The surface that this antibody Fv covers on the large ribosomal subunit protein bL28 is mostly helical and lies largely in the C-terminal half of the chain. It is rich in charged side chains, with small hydrophobic patches among them.

Target sequence: MARRCELTGKGTQTGHLVSHSNHKTKTVFRPNLVNVTLQSDALGRSIRLRVSANALRTVDHRGGLDAFLVKAPAGELSPGALILKRDIEKKLAAN

Starting antibody: VH: QVQLQESGAEVMKPGASVKISCKATGYTFTLVEMEWMKQRPGGGLEYIGEIYPKNGLTYYNEKFKGKATFTADTSSNTAYMQLSSLTSEDSAVYYCARLISASGYWGQGTTLTVSS VL: DIELTQSPATLSVTPGDSVSLSCRASQSVSEDLHWYQQKSHEPPRLLIKYISELESGIPSRFSGSGSGTDFTLSINSVETEDFGMYFCGQRRSWLLTFGGGTKLEIK

In silico complex, binder last:
Amino acid sequence: MARRCELTGKGTQTGHLVSHSNHKTKTVFRPNLVNVTLQSDALGRSIRLRVSANALRTVDHRGGLDAFLVKAPAGELSPGALILKRDIEKKLAAN
Amino acid sequence: QVQLQESGAEVMKPGASVKISCKATGYTFTLVEMEWMKQRPGGGLEYIGEIYPKNGLTYYNEKFKGKATFTADTSSNTAYMQLSSLTSEDSAVYYCARLISASGYWGQGTTLTVSS
Amino acid sequence: DIELTQSPATLSVTPGDSVSLSCRASQSVSEDLHWYQQKSHEPPRLLIKYISELESGIPSRFSGSGSGTDFTLSINSVETEDFGMYFCGQRRSWLLTFGGGTKLEIK
């Protein structure tokens, strides 16, 4: 099973680049993935995720997991992250 | 219940600055960004930007950079928007809003009139 | 920047009529398309989120549909309290933008 960022869905891809290069017919793309535990204040718990370094930097820039997921466009999120987004939105909307 | 109470209407001269407040009650102020909108008479809504009270992080629509400045006071649960160098183009109703994506609450609006 | 174009600008109808309001995006907004109602001297109120999800407390005569760039708000059997302005809004590009609005008025 390919390793994928659990926030963005981007991951290791095995494929063949059709290129003008005479010397390479197969390229494997491996994002830098880290295992982190991210706090959700809305859910009141920590969530263990495997994420790309790029995604983690974005989470930090947005001020945390909740702020990131609420504002992230749906098309940039993995299916699992979309579920988290909706759960967090529901919790934040509750009085 | 969630309530956002904005400061009262303002009449200002061109070139002045104004600071609009938005006091939040009924939720944890630091959990959700406060967003700001502009609505001119007969016009649609324009997003100005937002502040995240947890850490003071701001985002501005490029159109409003240099015009609007956001702050937040977590001890009073109040967000502020300052508008500088006022012109007649700044005459509008200004809303604060706490939106969780699309759902949420809006302030009652602050009418700003800029006239000579 | 994603532009939202609403049509028509004004709809004049009699209570009991069913109506559809159009919102077109300059590029795909995926699922990040929402509908708001604004009555005179009031802030906007969310009606529909994520194209078709009815917000809590909103009457079931309101519904939303569409995909990609074309979206519709439908009101089945308009009631007198439904008159006012309607806006679509989106955040696909992380920047919230709104359409110009459709005024629903009594004939």
């Amino acid at each position: 099973m390919a390793r994928r960022c659990e926030l963005t869905g981007k991951g290791t891809q095995t494929g063949h680049l059709v290129s003008h290069s005479n010397h390479k017919t197969k390229t494997v793309f491996r994002p830098n993935l880290v295992n982190v535990t991210l706090q959700s204040d809305a859910l009141g718990r920590s969530i263990r995720l495997r994420v790309s370094a790029n995604a983690l930097r974005t989470v930090d820039h947005r001020g945390g997991l909740d702020a990131f997921l609420v504002k992230a466009p749906a098309g940039e999120l993995s299916p699992g992250a979309l579920i988290l987004k909706r759960d967090i939105e529901k919790k934040l909307a509750a009085n | 219940q969630v309530q956002l109470q904005e400061s009262g209407a303002e009449v200002m001269k061109p070139g002045a600055s104004v600071k609009i407040s938005c006091k939040a009650t009924g939720y944890t102020f630091t959990l959700v960004e406060m967003e700001w909108m502009k609505q001119r008479p007969g016009g649609g809504l324009e997003y100005i930007g937002e502040i995240y009270p947890k850490n003071g992080l701001t985002y501005y629509n490029e159109k409003f950079k240099g015009k609007a400045t956001f702050t937040a006071d977590t001890s009073s649960n109040t967000a502020y928007m300052q508008l500088s160098s006022l012109t007649s183009e700044d005459s509008a109703v200004y809303y604060c809003a706490r939106l969780i994506s699309a759902s949420g609450y809006w302030g009652q609006g602050t009418t700003l009139t800029v006239s000579s | 920047d994603i532009e939202l174009t609403q049509s028509p600008a004004t709809l004049s109808v009699t209570p009991g009529d069913s109506v559809s309001l159009s919102c077109r995006a300059s590029q795909s907004v995926s699922e990040d398309l929402h509908w708001y109602q604004q009555k005179s001297h009031e802030p906007p109120r969310l009606l529909i989120k994520y194209i078709s999800e009815l917000e809590s407390g909103i009457p079931s005569r309101f519904s939303g549909s569409g995909s990609g760039t074309d979206f519709t708000l439908s009101i089945n059997s308009v009631e007198t309290e439904d008159f006012g302005m309607y806006f679509c809004g989106q955040r696909r590009s992380w920047l919230l933008t709104f359409g110009g609005g459709t005024k629903l008025e009594i004939k």

Residues are numbered sequentially along each chain. The structures and outcomes described here come from prediction, with no binding measurements behind them.

At the start, heavy-chain E35 and E50 form salt bridges with target K71, while light-chain W94 lies against target R62, F68, K71, A72 and P73. Heavy-chain L31, V32 and I100 gather around target L92.

## Heavy-chain L31S

Heavy-chain L31S is predicted to strengthen binding. In CDR-H1, the leucine rests against target D41 and L92, whereas serine only grazes L92, and heavy-chain E33 now meets target K71. The smaller residue may let the loop settle more favorably. This variant becomes the current lead.

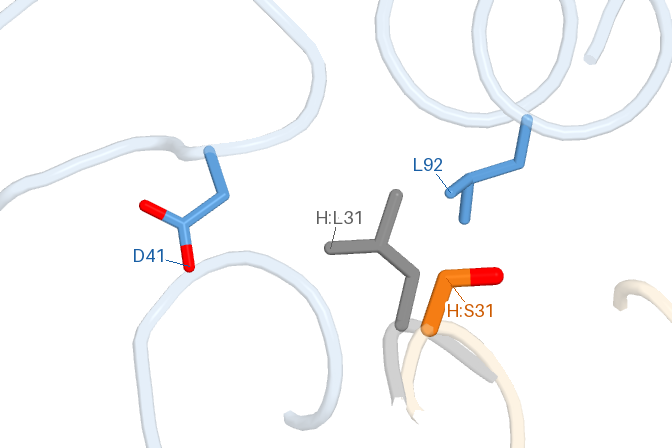
Heavy-chain L31S beside target D41 and L92, with the old side chain gray, the new one orange and target residues blue. Throughout, dashed lines are the polar contacts of just the one model drawn; the description keeps to bonds found in a majority of the models.

## Heavy-chain S31A + I100V

The calculation disfavors heavy-chain S31A + I100V. Alanine, like serine, makes little contact with target L92. In CDR-H3, valine keeps the contacts with target E89 and L92 but trades A93 for V70. Either the missing hydroxyl or the shorter hydrophobic side chain could be responsible, and neither change is kept.

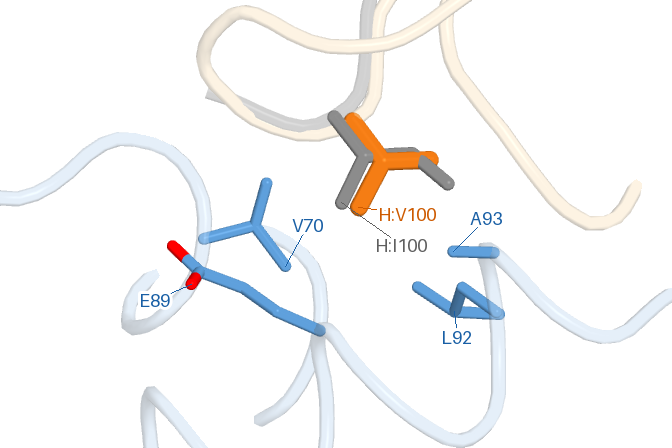
Heavy-chain I100V among target V70, E89, L92 and A93.

## Heavy-chain G26P + L57M

Heavy-chain G26P + L57M brings a large predicted loss. In the current lead, G26 of CDR-H1 brushes target N95, and L57 of CDR-H2 skims target H61, R62 and G63. The variant cannot be placed reliably on the target. Proline may forbid a backbone shape that glycine allows, but its effect cannot be separated from that of methionine.

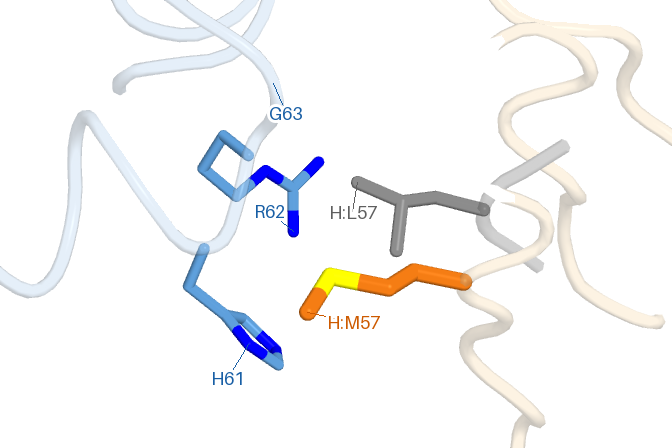
Heavy-chain L57M near target H61, R62 and G63.

## Light-chain L96Y

Light-chain L96Y is predicted to weaken binding greatly. This CDR-L3 leucine has no persistent target contact, and with tyrosine the arrangement of the complex becomes uncertain. The contacts offer no explanation, although the larger ring may be hard to accommodate in these surroundings.

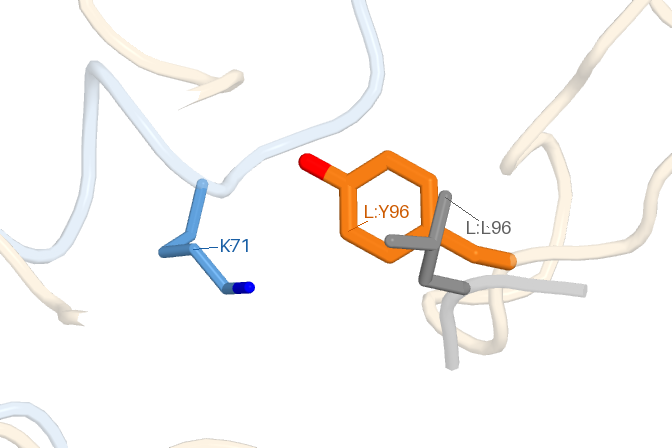
Light-chain L96Y with target K71.

## Heavy-chain E50Q + L57Q

Heavy-chain E50Q + L57Q is strongly disfavored by the calculation. Both positions lie in CDR-H2, where E50 pairs with target K71 and L57 lightly touches target H61 through G63. No dependable binding geometry emerges. Glutamine cannot preserve the salt bridge, a plausible cause that this double change does not isolate.

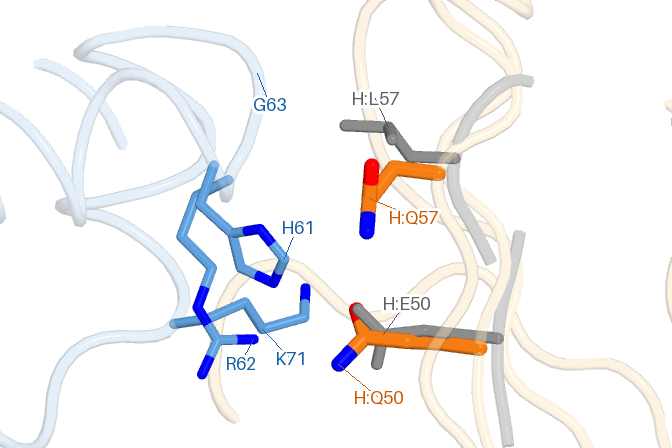
Heavy-chain E50Q + L57Q with target H61, R62, G63 and K71.

## Heavy-chain V32M + light-chain W94S

A large predicted loss follows heavy-chain V32M + light-chain W94S. In the current lead, V32 of CDR-H1 contacts target L92, and W94 of CDR-L3 spans target R62, F68 and K71 through P73. The new contacts cannot be assigned with confidence. Serine probably leaves the broad tryptophan patch uncovered, though methionine may also contribute.

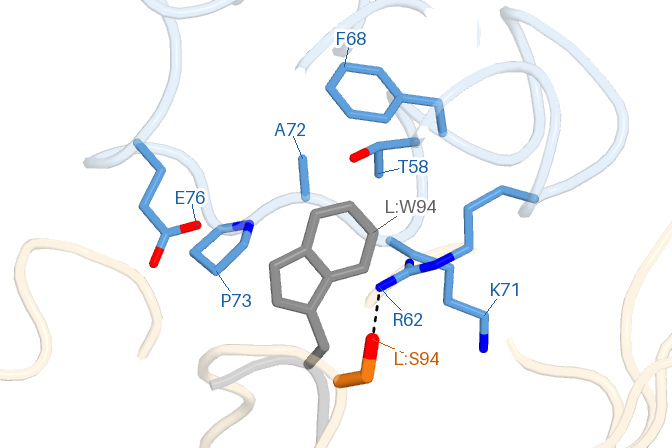
Light-chain W94S amid target residues including R62, F68, K71, A72 and P73.

## Heavy-chain L57N + light-chain Y50R

The calculation favors heavy-chain L57N + light-chain Y50R. Asparagine turns a glancing contact into a hydrogen bond with the backbone of target H61. In CDR-L2, arginine stays against target R86, but gives up tyrosine's hydrogen bond to target E89 and brings like charges together.

Elsewhere, heavy-chain T28 and S31 gain hydrogen bonds to target N95, and heavy-chain E33 forms a salt bridge with target K71. Heavy-chain S101 loses its bond to the target V70 backbone, and light-chain E53 its salt bridge with target R86. Asparagine looks the more helpful change chemically, but only the pair is assessed, and both enter the current lead.

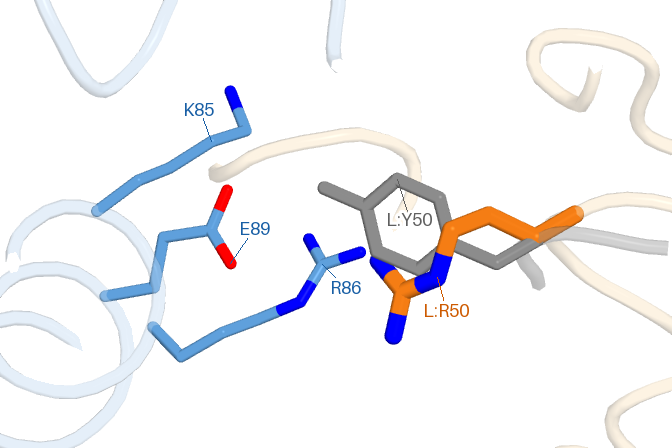
Light-chain Y50R beside target K85, R86 and E89.

## Light-chain L96Y on the updated lead

Applied to the updated lead, light-chain L96Y again gives a large predicted loss. Leucine still lacks a steady target contact, and the tyrosine variant has no trustworthy placement. The two changes just adopted evidently do not help the antibody accept the ring.

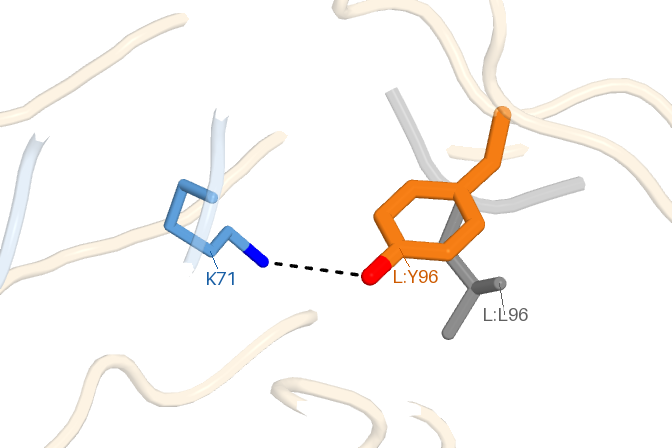
Light-chain L96Y and target K71.

## Heavy-chain Y52Q + light-chain R91H

Heavy-chain Y52Q + light-chain R91H leaves predicted binding essentially unchanged. In CDR-H2, tyrosine lies against target G63 and A67; glutamine contacts target R62 and G63 and hydrogen-bonds to the R62 backbone. In CDR-L3, histidine removes a close like-charge pairing with target K71, along with most of the packing there.

Heavy-chain K54, N55 and N57 gain contacts around target H61 and G63, while CDR-H1 loses contacts with target L92 and N95. These effects appear to cancel, and the current lead stands.

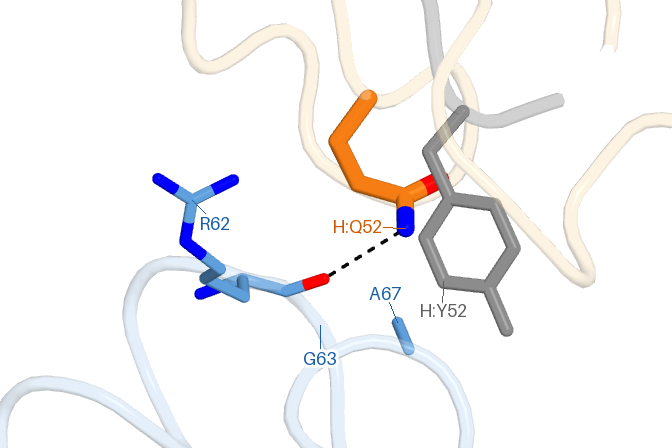
Heavy-chain Y52Q near target R62, G63 and A67.

## Light-chain D32L

Binding is predicted to weaken sharply with light-chain D32L. The CDR-L1 aspartate only brushes target P73 and A74, and the variant yields no reliable complex. Such light contacts do not explain the loss, though the loop may need a polar or acidic residue here.

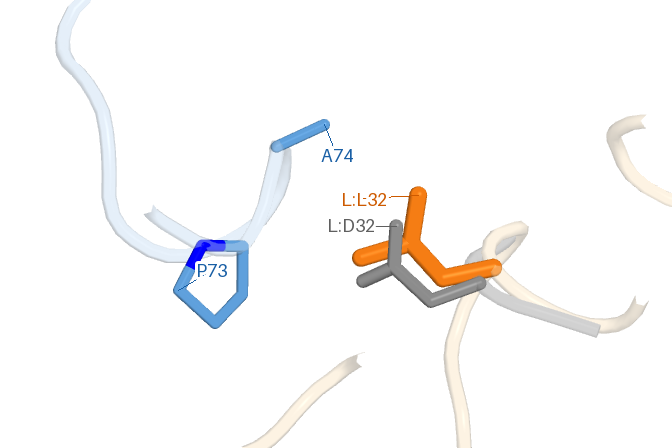
Light-chain D32L, laid onto the earlier design's pose, beside target P73 and A74.

## Heavy-chain Y52N + R98N

Heavy-chain Y52N + R98N is disfavored by the calculation. N52 exchanges packing against target G63 and A67 for a hydrogen bond to the R62 backbone, while position 98 in CDR-H3 loses its faint contact with target L92. Other heavy-chain residues gain contacts with target H61, V70 and K71, but CDR-H1 releases L92 and N95. The new interactions apparently fail to repay those lost.

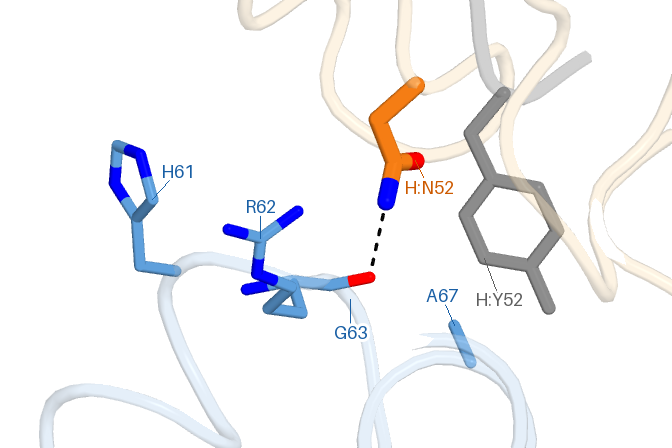
Heavy-chain Y52N with target H61, R62, G63 and A67.

## Heavy-chain G26L

Heavy-chain G26L produces a predicted loss. Glycine grazes target N95, whereas leucine finds no lasting partner. The hydrogen bonds from heavy-chain T28 and S31 to target N95 disappear, as does the salt bridge from heavy-chain E33 to target K71. As with proline, replacing this glycine may distort CDR-H1.

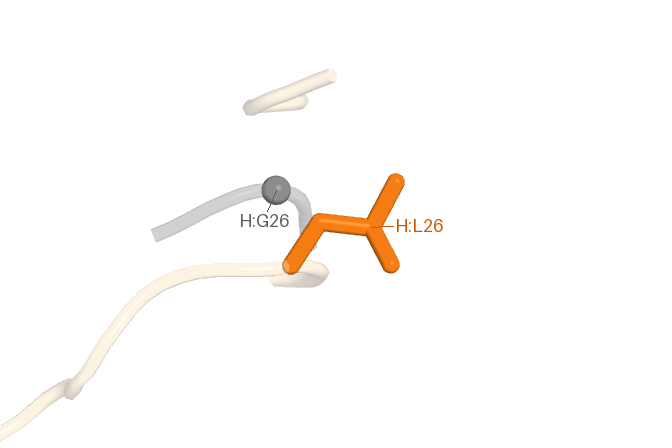
Heavy-chain G26L, with no target residue near enough to be drawn.

## Heavy-chain Y52W + K54S

The calculation strongly disfavors heavy-chain Y52W + K54S. In the current lead, Y52 covers target G63 and A67, and K54 forms a salt bridge with target D41. The variant's geometry is too uncertain to interpret. Crowding by tryptophan and removal of the CDR-H2 charge are both possible causes.

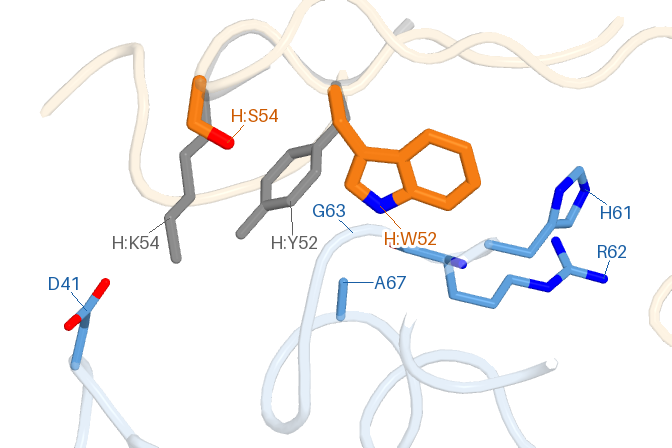
Heavy-chain Y52W + K54S with target D41, H61, R62, G63 and A67.

## Heavy-chain E33A

Heavy-chain E33A yields a predicted gain. Alanine gives up a salt bridge and scarcely reaches target K71, and CDR-H1 loses contacts with target L92 and N95. In return, heavy-chain Y47 in the framework hydrogen-bonds to target K71, heavy-chain Y52 to target R62, and heavy-chain N55 to the target D60 backbone.

With heavy-chain E35 and E50 already near the lysine, another carboxylate may cost more in crowding and lost hydration than it returns. The change joins the current lead.

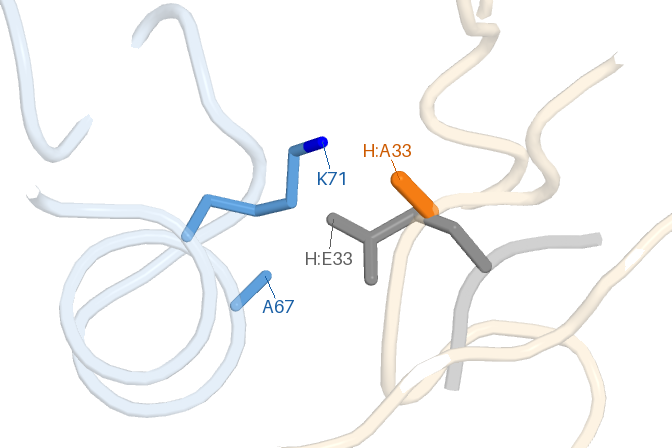
Heavy-chain E33A beside target A67 and K71.

## Light-chain R92G + L96Y

Light-chain R92G + L96Y is predicted to strengthen binding. In CDR-L3, R92 only skims target P73 and E76, and glycine keeps a faint contact with P73. Where leucine had no steady partner, Y96 lies against target K71 and hydrogen-bonds to both its side chain and its backbone. Heavy-chain A33 and E50 also close against the lysine, while light-chain R91 stops packing there.

Since tyrosine alone is strongly disfavored in earlier backgrounds, light-chain R92G, heavy-chain E33A or both may make room for it. Both new changes are kept.

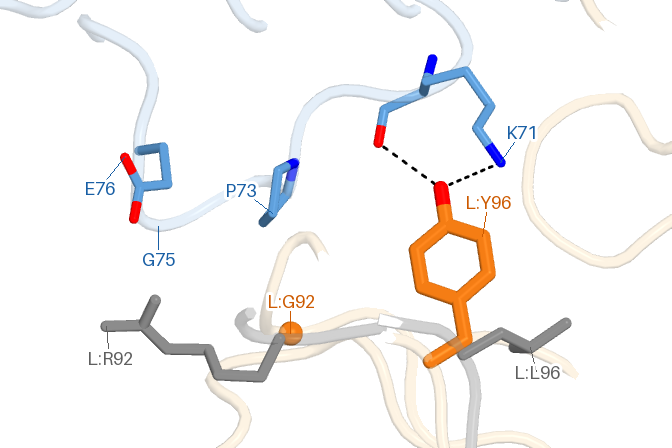
Light-chain R92G + L96Y with target K71, P73, G75 and E76.

## The resulting design

This last variant is the best overall, with a confidently modelled interface and a large predicted gain over the start. It carries heavy-chain L31S + E33A + L57N and light-chain Y50R + R92G + L96Y.

Final sequence: VH: QVQLQESGAEVMKPGASVKISCKATGYTFTSVAMEWMKQRPGGGLEYIGEIYPKNGNTYYNEKFKGKATFTADTSSNTAYMQLSSLTSEDSAVYYCARLISASGYWGQGTTLTVSS VL: DIELTQSPATLSVTPGDSVSLSCRASQSVSEDLHWYQQKSHEPPRLLIKRISELESGIPSRFSGSGSGTDFTLSINSVETEDFGMYFCGQRGSWLYTFGGGTKLEIK

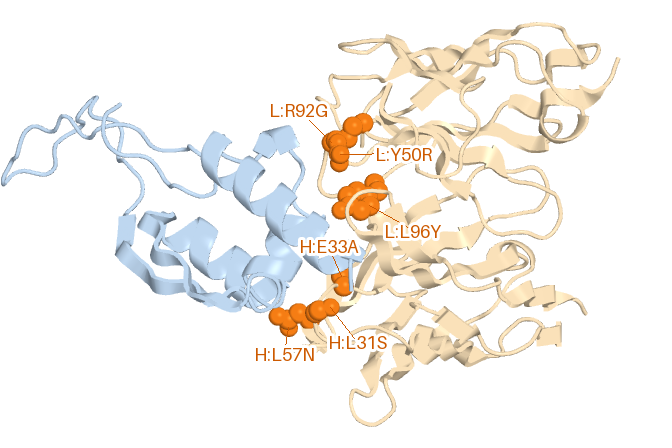
The whole final complex, with the target pale blue, the antibody pale orange and side chains that differ from the start as orange spheres.

The predictions favor an interface centered on target K71. Heavy-chain E35 and E50 supply negative charge, heavy-chain Y47 and light-chain Y96 supply hydrogen bonds, and light-chain W94 lays a broad aromatic face over the adjoining patch. Y96 is favored only where heavy-chain position 33 and light-chain position 92 are small. Along target D60 through G63, the preferred design offers short amides at heavy-chain 55 and 57 to the backbone, with heavy-chain Y52 and Y59 against target R62. Hydrophobic heavy-chain I100 covers target L92.

The calculations argue against replacing heavy-chain G26 or putting leucine at light-chain 32. Less certainly, because the changes come in pairs, they also discourage shrinking light-chain W94, enlarging heavy-chain Y52, or removing the charge of heavy-chain E50 or K54.